Engineer: A glutamate sits on a helix in this site, a charged residue among leucines and aromatic rings. The target is the ribonuclease P protein component from an unclassified Treponema, and the binder is a nanobody.

Target sequence: MSFRFRKCERLKDKKEIQRLFKEGKKCSCEGAKLFFQGNHLSHNRVVFTCARNYGNAVQRNYSRRLSREAYRLMKHQLFSGYDIVVLIYPGKDEFQERLKQLQVLFKKAGLLRRTE

Starting nanobody: QVQLQESGGGLVAAGGSLRLSCAASGNIVSEAVMGWYRQAPGKERELVASILTDGDTNYADSVKGRFTISRDNAKNTVYLAMASLKPEDTAVYYCAAFADPSGSSSSSGGLFRTYWGQGTQVTVSS

The two are predicted to dock like this:
């Protein structure tokens, strides 16, 4: 079992991302939104995005790394077969807070194999 | 079971320096997000510094430029170098590790594992 965030687990195609924003199921928590849809693969694909008003490039890049690190810790607790976009709004870029945001979003989306 | 042990705290005059160490009993430092937190009397525990597995660091605004977090994966140890200490830095300092649940039961109820040390007191005299 690999806990690394592999390249094949990254959602990159702009058309697929745009479709998720328009047609995907969605849920929210404080400071973040999640959009998701079934993908017919044996694994999940995820992308972490920042709202347009998030800050400069350094702040946005750090936020995405923070989110990917948080996802890596919990990804094996998710059901497989989904494309996922996470949209982060301006707030604290603290790892513990990002963990809580993702936990809430995945719980609300019904993506957790074990509910907490 | 991973245990974190802080050391290096103590009493120091304002303007002085200290170096805190956090040794892990398990081989987790290279794959965990590591952090230092502190709690002053009557205040909530707050982030001081964190280091991601790729080496990216983040600091509380109050310590930027004065504190440096680092890790030594070979020694399974995380450090906090504290310089230009102020009385406001007086607190109990805690090491934290955030790791995937692979080394523990998945029935523990969490999506990740959090480990905390017992804390080490830092007192900065004016």
């Amino acid at each position: 079992m690999s806990f690394r965030f592999r390249k094949c687990e990254r959602l990159k195609d702009k058309k697929e991302i745009q479709r998720l924003f328009k047609e995907g199921k969605k849920c929210s928590c404080e400071g973040a939104k999640l959009f998701f849809q079934g993908n017919h693969l044996s694994h999940n694909r995820v992308v972490f995005t920042c709202a347009r008003n998030y800050g400069n490039a350094v702040q946005r890049n750090y936020s995405r790394r923070l989110s990917r690190e948080a996802y890596r810790l919990m990804k094996h607790q998710l059901f497989s077969g989904y494309d996922i976009v996470v949209l982060i709004y301006p707030g604290k870029d603290e790892f513990q807070e990002r963990l809580k945001q993702l936990q809430v979003l995945f719980k609300k989306a019904g993506l957790l194999r074990r509910t907490e | 079971q991973v245990q974190l042990q802080e050391s290096g705290g103590g009493l120091v005059a304002a303007g002085g320096s200290l170096r805190l160490s956090c040794a892990a009993s398990g081989n987790i430092v290279s794959e965990a997000v590591m952090g230092w937190y502190r709690q002053a009397p009557g205040k909530e525990r707050e982030l001081v510094a964190s280091i991601l597995t790729d080496g990216d660091t983040n600091y509380a605004d109050s310590v930027k430029g004065r504190f440096t977090i680092s890790r030594d994966n070979a020694k399974n140890t995380v450090y906090l170098a504290m310089a230009s200490l102020k009385p406001e830095d007086t607190a109990v300092y805690y090491c934290a590790a955030f790791a995937d649940p692979s080394g523990s039961s998945s029935s523990s109820g969490g999506l990740f594992r959090t480990y905390w040390g017992q804390g080490t007191q830092v007192t900065v005299s004016s």

Analyst: That glutamate is target E69. The structures here are generated by a model, and every effect on binding is predicted from them, not measured. Numbering runs sequentially along each chain and follows no antibody scheme. Each round is compared with the parent, the best design so far.

Engineer: We begin in the binder's CDR2, with N to Y at position 58. What happens?

Analyst: N58 rests against target Y62 and hydrogen-bonds to the backbone of target D93. The replacement comes out behind in the prediction. Tyrosine keeps the Y62 contact but loses the hydrogen bond, which suggests that the small amide supplies a polar link the ring cannot reproduce.

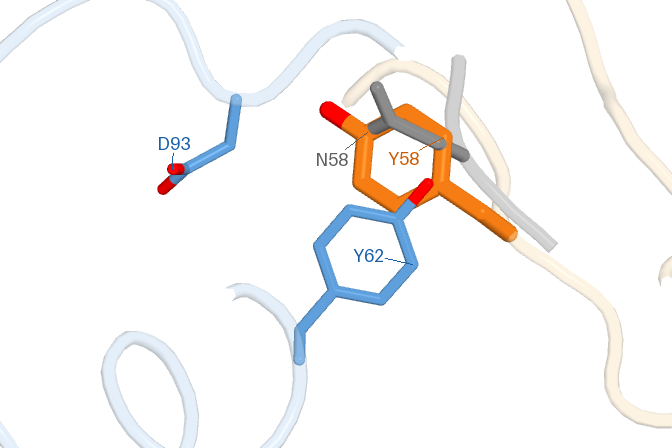
N to Y at position 58 beside target Y62 and D93, with the old side chain gray, the new one orange and target residues blue. The close-ups each come from a single predicted structure, whose polar contacts are dashed; the text counts only contacts that most of the models share.

Engineer: What about V to Y at position 33, in CDR1?

Analyst: V33 lies against target E69 and F95. Tyrosine is predicted to destabilize the complex severely, and no reliable binding arrangement emerges. The space probably cannot hold so large a ring.

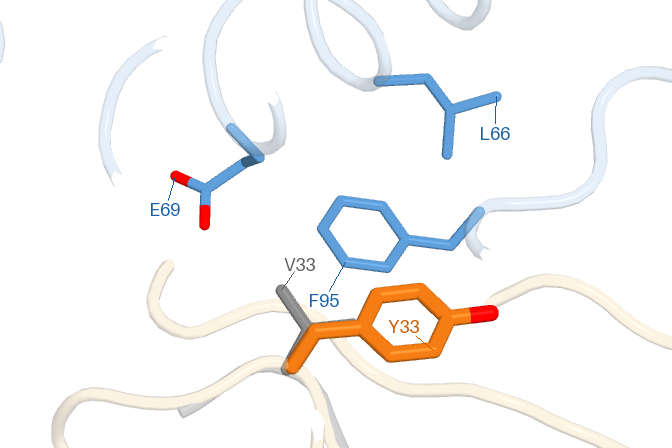
V to Y at position 33, overlaid on the parent's pose, with target L66, E69 and F95.

Engineer: And nearby, E to S at position 31?

Analyst: E31 makes a backbone hydrogen bond to target R72. The variant comes out level with the parent in the prediction and is not kept. Serine makes the same bond, so the side chain seems to matter little.

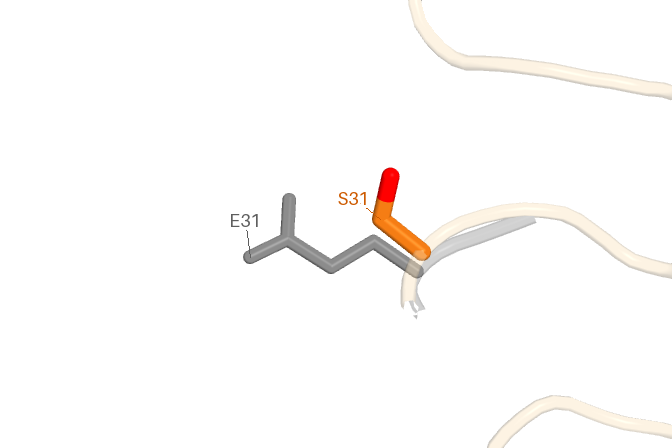
E to S at position 31, with no target residue close enough to draw.

Engineer: In CDR3, how does S to D at position 106 fare?

Analyst: S106 only grazes target R114. Predicted stability is essentially unchanged, and the parent stays. Aspartate finds no lasting partner, as might be expected at the edge of the interface.

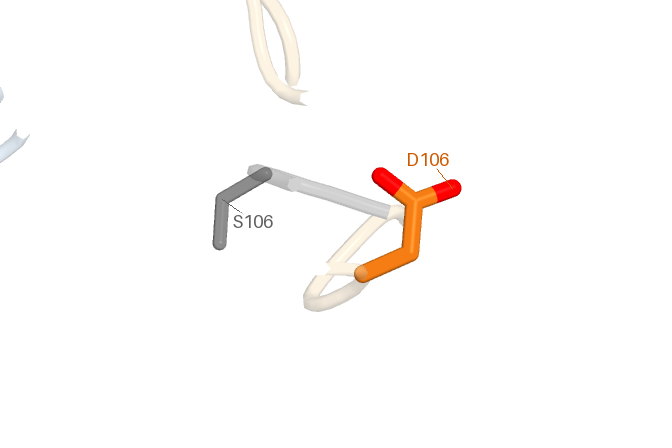
S to D at position 106, with the parent overlaid on the new pose.

Engineer: What does V to I at position 33 do?

Analyst: This is again the valine against target E69 and F95. Isoleucine underperforms badly in silico, leaving the binder without a dependable placement. Since one extra carbon and a whole ring both fare poorly, I infer a tight limit on size here.

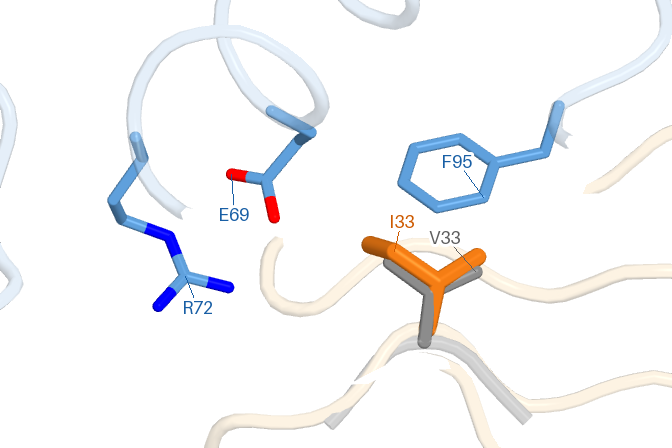
V to I at position 33, with target E69, R72 and F95.

Engineer: Now a combination: S to Y at position 108, G to T at position 109 and F to V at position 112.

Analyst: S108 brushes target E116, G109 has no regular partner, and F112 nestles against target L73, M74 and L99. Together they come out behind in the prediction. Y108 skims target Q77, T109 stays free, and V112 reaches the same residues as phenylalanine. Binder E31 gains a salt bridge to target R72, but binder F98, D100 and L111 lose their respective contacts with target L99, L73 and M74. Looser CDR3 packing may be the cost, though no single replacement can be blamed.

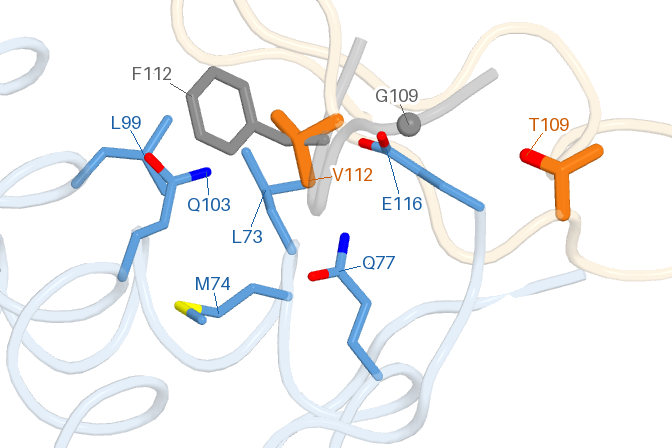
F to V at position 112 and G to T at position 109, with target L73, M74, Q77, L99, Q103 and E116.

Engineer: Take D to N at position 56, S to F at position 106 and L to F at position 111. What follows?

Analyst: D56 leans on target Y62 and forms a salt bridge with target R65. S106 lightly meets target R114, while L111 contacts target M74, Q77, Q103 and L112. The set is predicted to destabilize the complex greatly. With no trustworthy pose to inspect, the lost charge and the added bulk both remain possible causes.

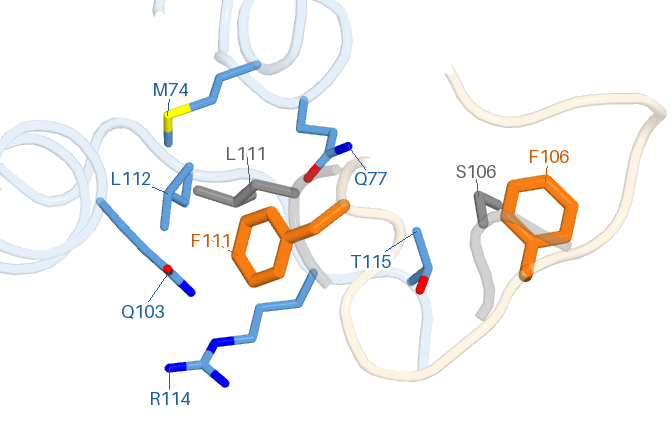
L to F at position 111 and S to F at position 106, with target M74, Q77, Q103, L112, R114 and T115.

Engineer: How about S to T at position 108 alone?

Analyst: Serine has just that glancing contact with target E116. Neither version comes out ahead in the prediction, so serine stays. Threonine makes no persistent contact, and its extra methyl group apparently has little to act on.

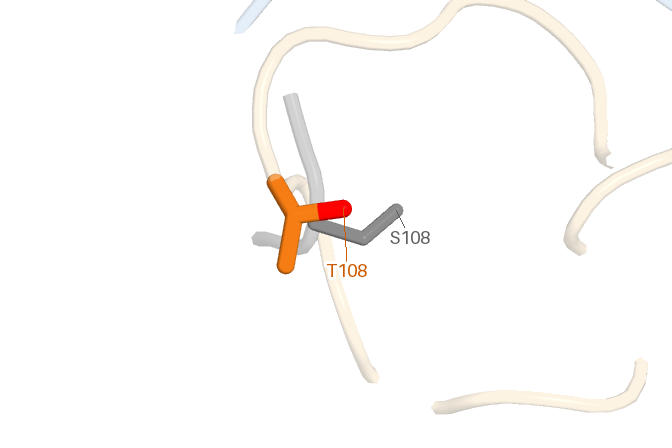
S to T at position 108, with no target residue within drawing distance.

Engineer: What comes of F to M at position 98, D to K at position 100 and F to L at position 112?

Analyst: F98 sits against target F95, Q96 and L99, D100 against target F3 and L73, and F112 against target L73, M74 and L99. This variant falls far behind in the prediction, and its placement is uncertain. Removing both rings may leave the hydrophobic patch poorly covered, but that cannot be separated from the charge reversal.

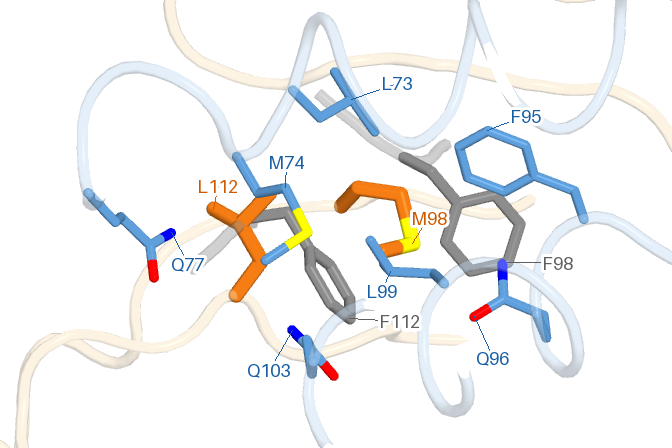
F to M at position 98 and F to L at position 112, with target L73, M74, Q77, F95, Q96, L99 and Q103.

Engineer: Back in CDR2, what about L to Y at position 52?

Analyst: L52 fits among Y62, R65, L66 and E69, along one face of a target helix. In silico, tyrosine underperforms by a wide margin. No convincing pose results, perhaps because a long, flat ring cannot follow the surface that leucine fits.

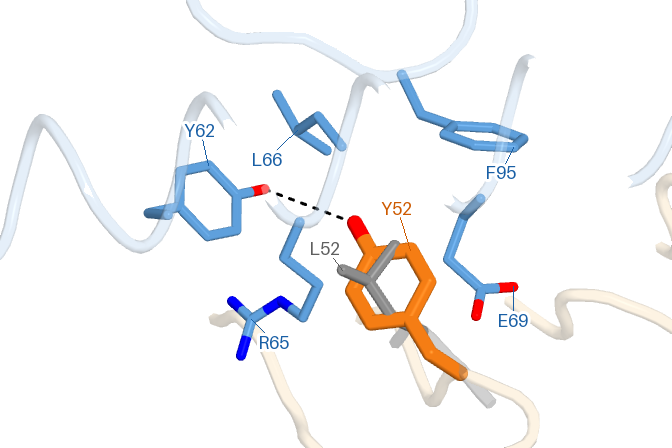
L to Y at position 52, with target Y62, R65, L66, E69 and F95.

Engineer: And D to P at position 100?

Analyst: The aspartate lies against target F3 and L73. Proline comes out ahead in the prediction and joins the parent. It touches the same residues, so new partners do not explain the gain. A nonpolar ring plausibly suits those hydrophobic neighbours better than a carboxylate does, and it may also stiffen CDR3.

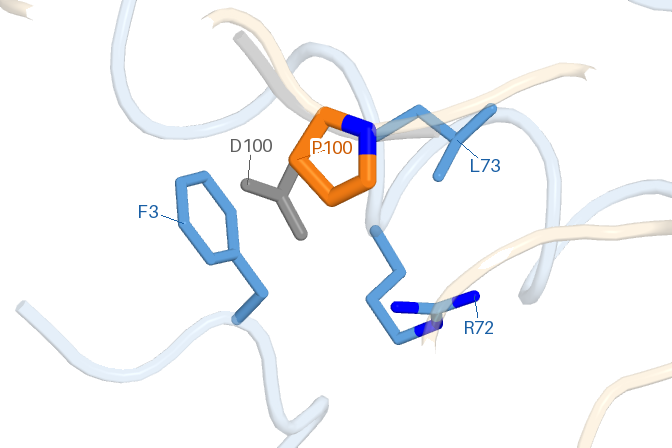
D to P at position 100, with target F3, R72 and L73.

Engineer: On that parent, how do F to Y at position 98, P to A at position 101 and F to Y at position 112 fare?

Analyst: F98 meets target F95, Q96 and L99, P101 touches target F3, and F112 covers target L73, M74 and L99. The combination is predicted to stabilize the complex, and all three replacements carry forward. Both tyrosines retain the packing, and Y112 adds a hydrogen bond to target Q103, while A101 has no consistent contact. Binder L111 loses target M74, Q103 and L112, and binder D54 now lies near the like charge of target E69. The new hydrogen bond may help outweigh those costs, but no replacement is tested alone.

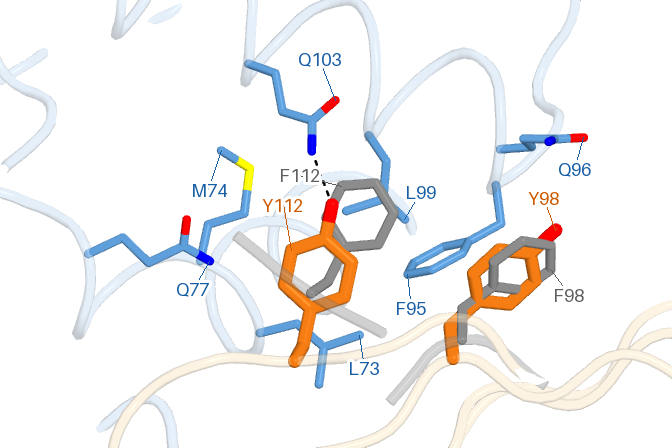
F to Y at positions 98 and 112, with target L73, M74, Q77, F95, Q96, L99 and Q103.

Engineer: Next come S to V at position 50, L to Y at position 52 and Y to I at position 112.

Analyst: S50 just reaches target Y62, L52 lies along that same helix, and Y112 has its hydrophobic contacts and the bond to target Q103. The variant underperforms heavily in silico, and the binder shifts. V50 has no stable partner, Y52 meets target E69 and F95, and I112 keeps only target L73 and L99.

Binder N58 gains a hydrogen bond to target Y62, and binder L111 gains contact with target M74 and a backbone bond to target Q77. However, binder E31 loses its bond to target R72, while target E69 loses both packing from binder V33 and a hydrogen bond from binder T53. Tyrosine at 52 is a likely contributor, given its result alone.

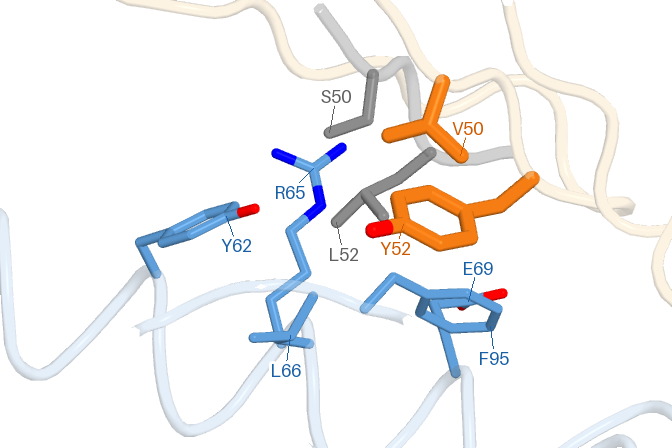
L to Y at position 52 and S to V at position 50, with target Y62, R65, L66, E69 and F95.

Engineer: What about L to Q at position 52, T to R at position 53 and Y to F at position 112?

Analyst: L52 contacts the helix from target Y62 to E69, T53 hydrogen-bonds to that glutamate, and Y112 bonds to target Q103. The prediction puts this set far behind, with no credible pose. Phenylalanine at 112 is compatible with binding in the earlier models, so suspicion falls more on the CDR2 pair. Offering a positive charge near target E69 does not appear to be enough.

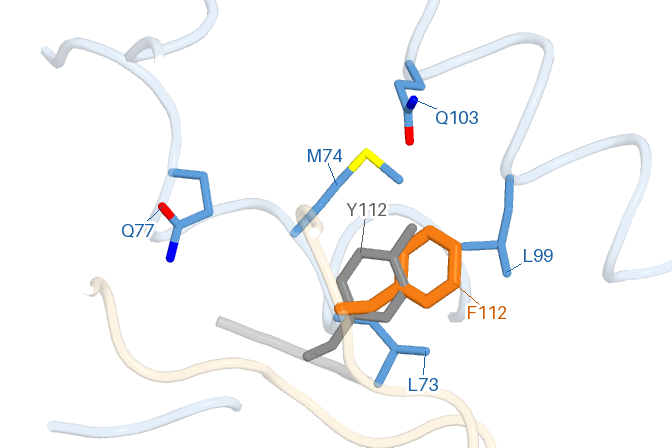
Y to F at position 112, with target L73, M74, Q77, L99 and Q103.

Engineer: How does Y to L at position 98 compare?

Analyst: Y98 spans target F95, Q96 and L99. Leucine is predicted to destabilize the complex sharply. It retains only F95, and the pose moves. Binder L111 regains target M74, Q103 and L112, and binder D54 draws away from target E69, but binder L52 loses target Y62. A broad aromatic ring seems needed to bridge this patch.

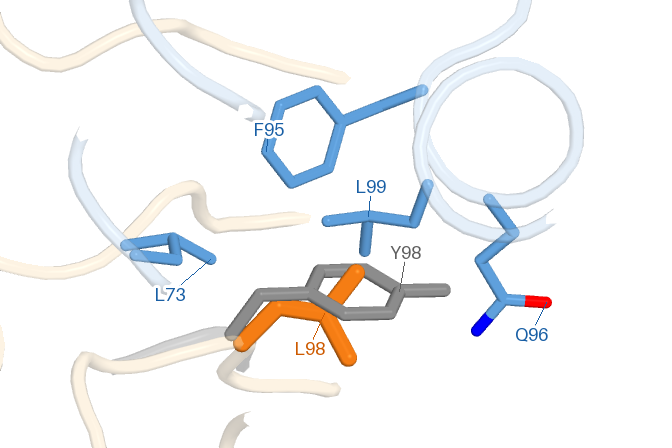
Y to L at position 98, with target L73, F95, Q96 and L99.

Engineer: And L to N at position 52?

Analyst: The leucine's partners are still target Y62, R65, L66 and E69. Asparagine comes out far behind in the prediction and yields no settled arrangement. It is close to leucine in shape but polar, so this spot probably demands hydrophobicity as well as fit.

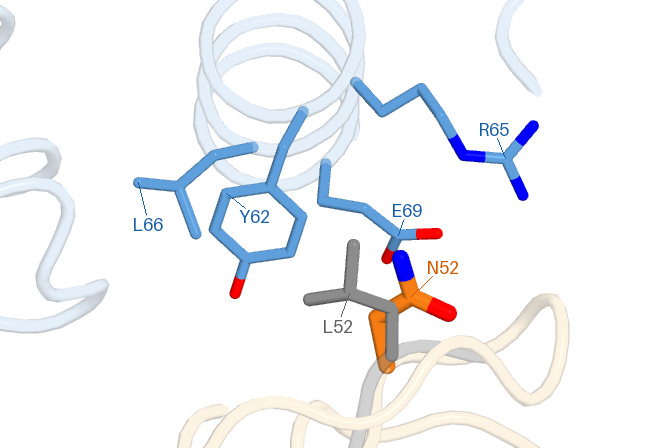
L to N at position 52, overlaid on the parent's pose, with target Y62, R65, L66 and E69.

Engineer: What happens with L to I at position 52, D to W at position 54 and Y to E at position 112?

Analyst: L52 occupies that same helical face, and D54 forms a salt bridge with target R65 while lying near target E69. Y112 covers target L73, M74 and L99 and bonds to target Q103. The trio underperforms drastically in silico, and no pose can be trusted. Altered branching, a lost salt bridge and a charge on a hydrophobic patch could each contribute.

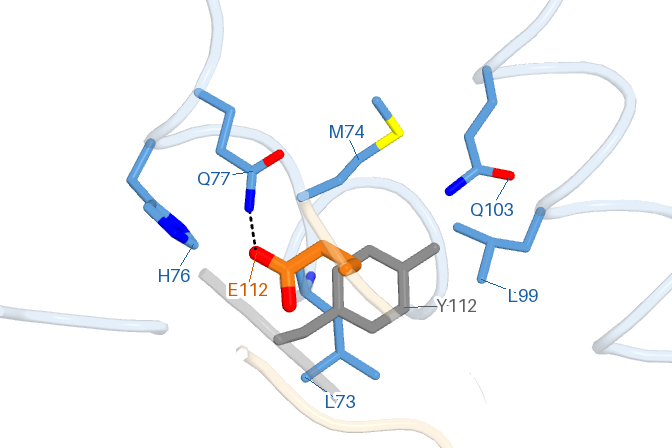
Y to E at position 112, with target L73, M74, H76, Q77, L99 and Q103.

Engineer: Which design is best overall?

Analyst: The one from round twelve, carrying F to Y at position 98, D to P at position 100, P to A at position 101 and F to Y at position 112. It comes out far ahead of the start in the prediction, with a confidently modelled interface.

Final nanobody: QVQLQESGGGLVAAGGSLRLSCAASGNIVSEAVMGWYRQAPGKERELVASILTDGDTNYADSVKGRFTISRDNAKNTVYLAMASLKPEDTAVYYCAAYAPASGSSSSSGGLYRTYWGQGTQVTVSS

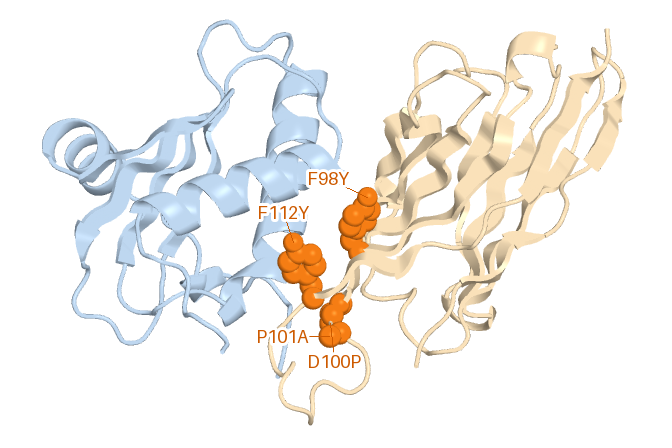
The whole final complex, with the target pale blue, the binder pale orange and side chains that differ from the start as orange spheres.

Engineer: So what does this target want from a binder?

Analyst: Around target E69, the predictions favor closely fitted hydrophobic side chains, valine at binder position 33 and leucine at 52. Polar contacts surround them: binder T53 bonds to target E69, binder N58 to the backbone of target D93, and binder D54 and D56 pair with target R65. Of these polar residues, only N58 is tested alone.

In CDR3, they favor an aromatic ring at 98 against target F95 and L99, and proline at 100 against target F3 and L73. Tyrosine at 112 covers target L73, M74 and L99 while reaching Q103, though its support comes from a combined replacement. The single replacements at binder positions 31, 106 and 108 make little difference. The predictions argue against extra bulk at 33, an aromatic or polar residue at 52, giving up the hydrogen bond at 58, and trading the ring at 98 for an aliphatic side chain.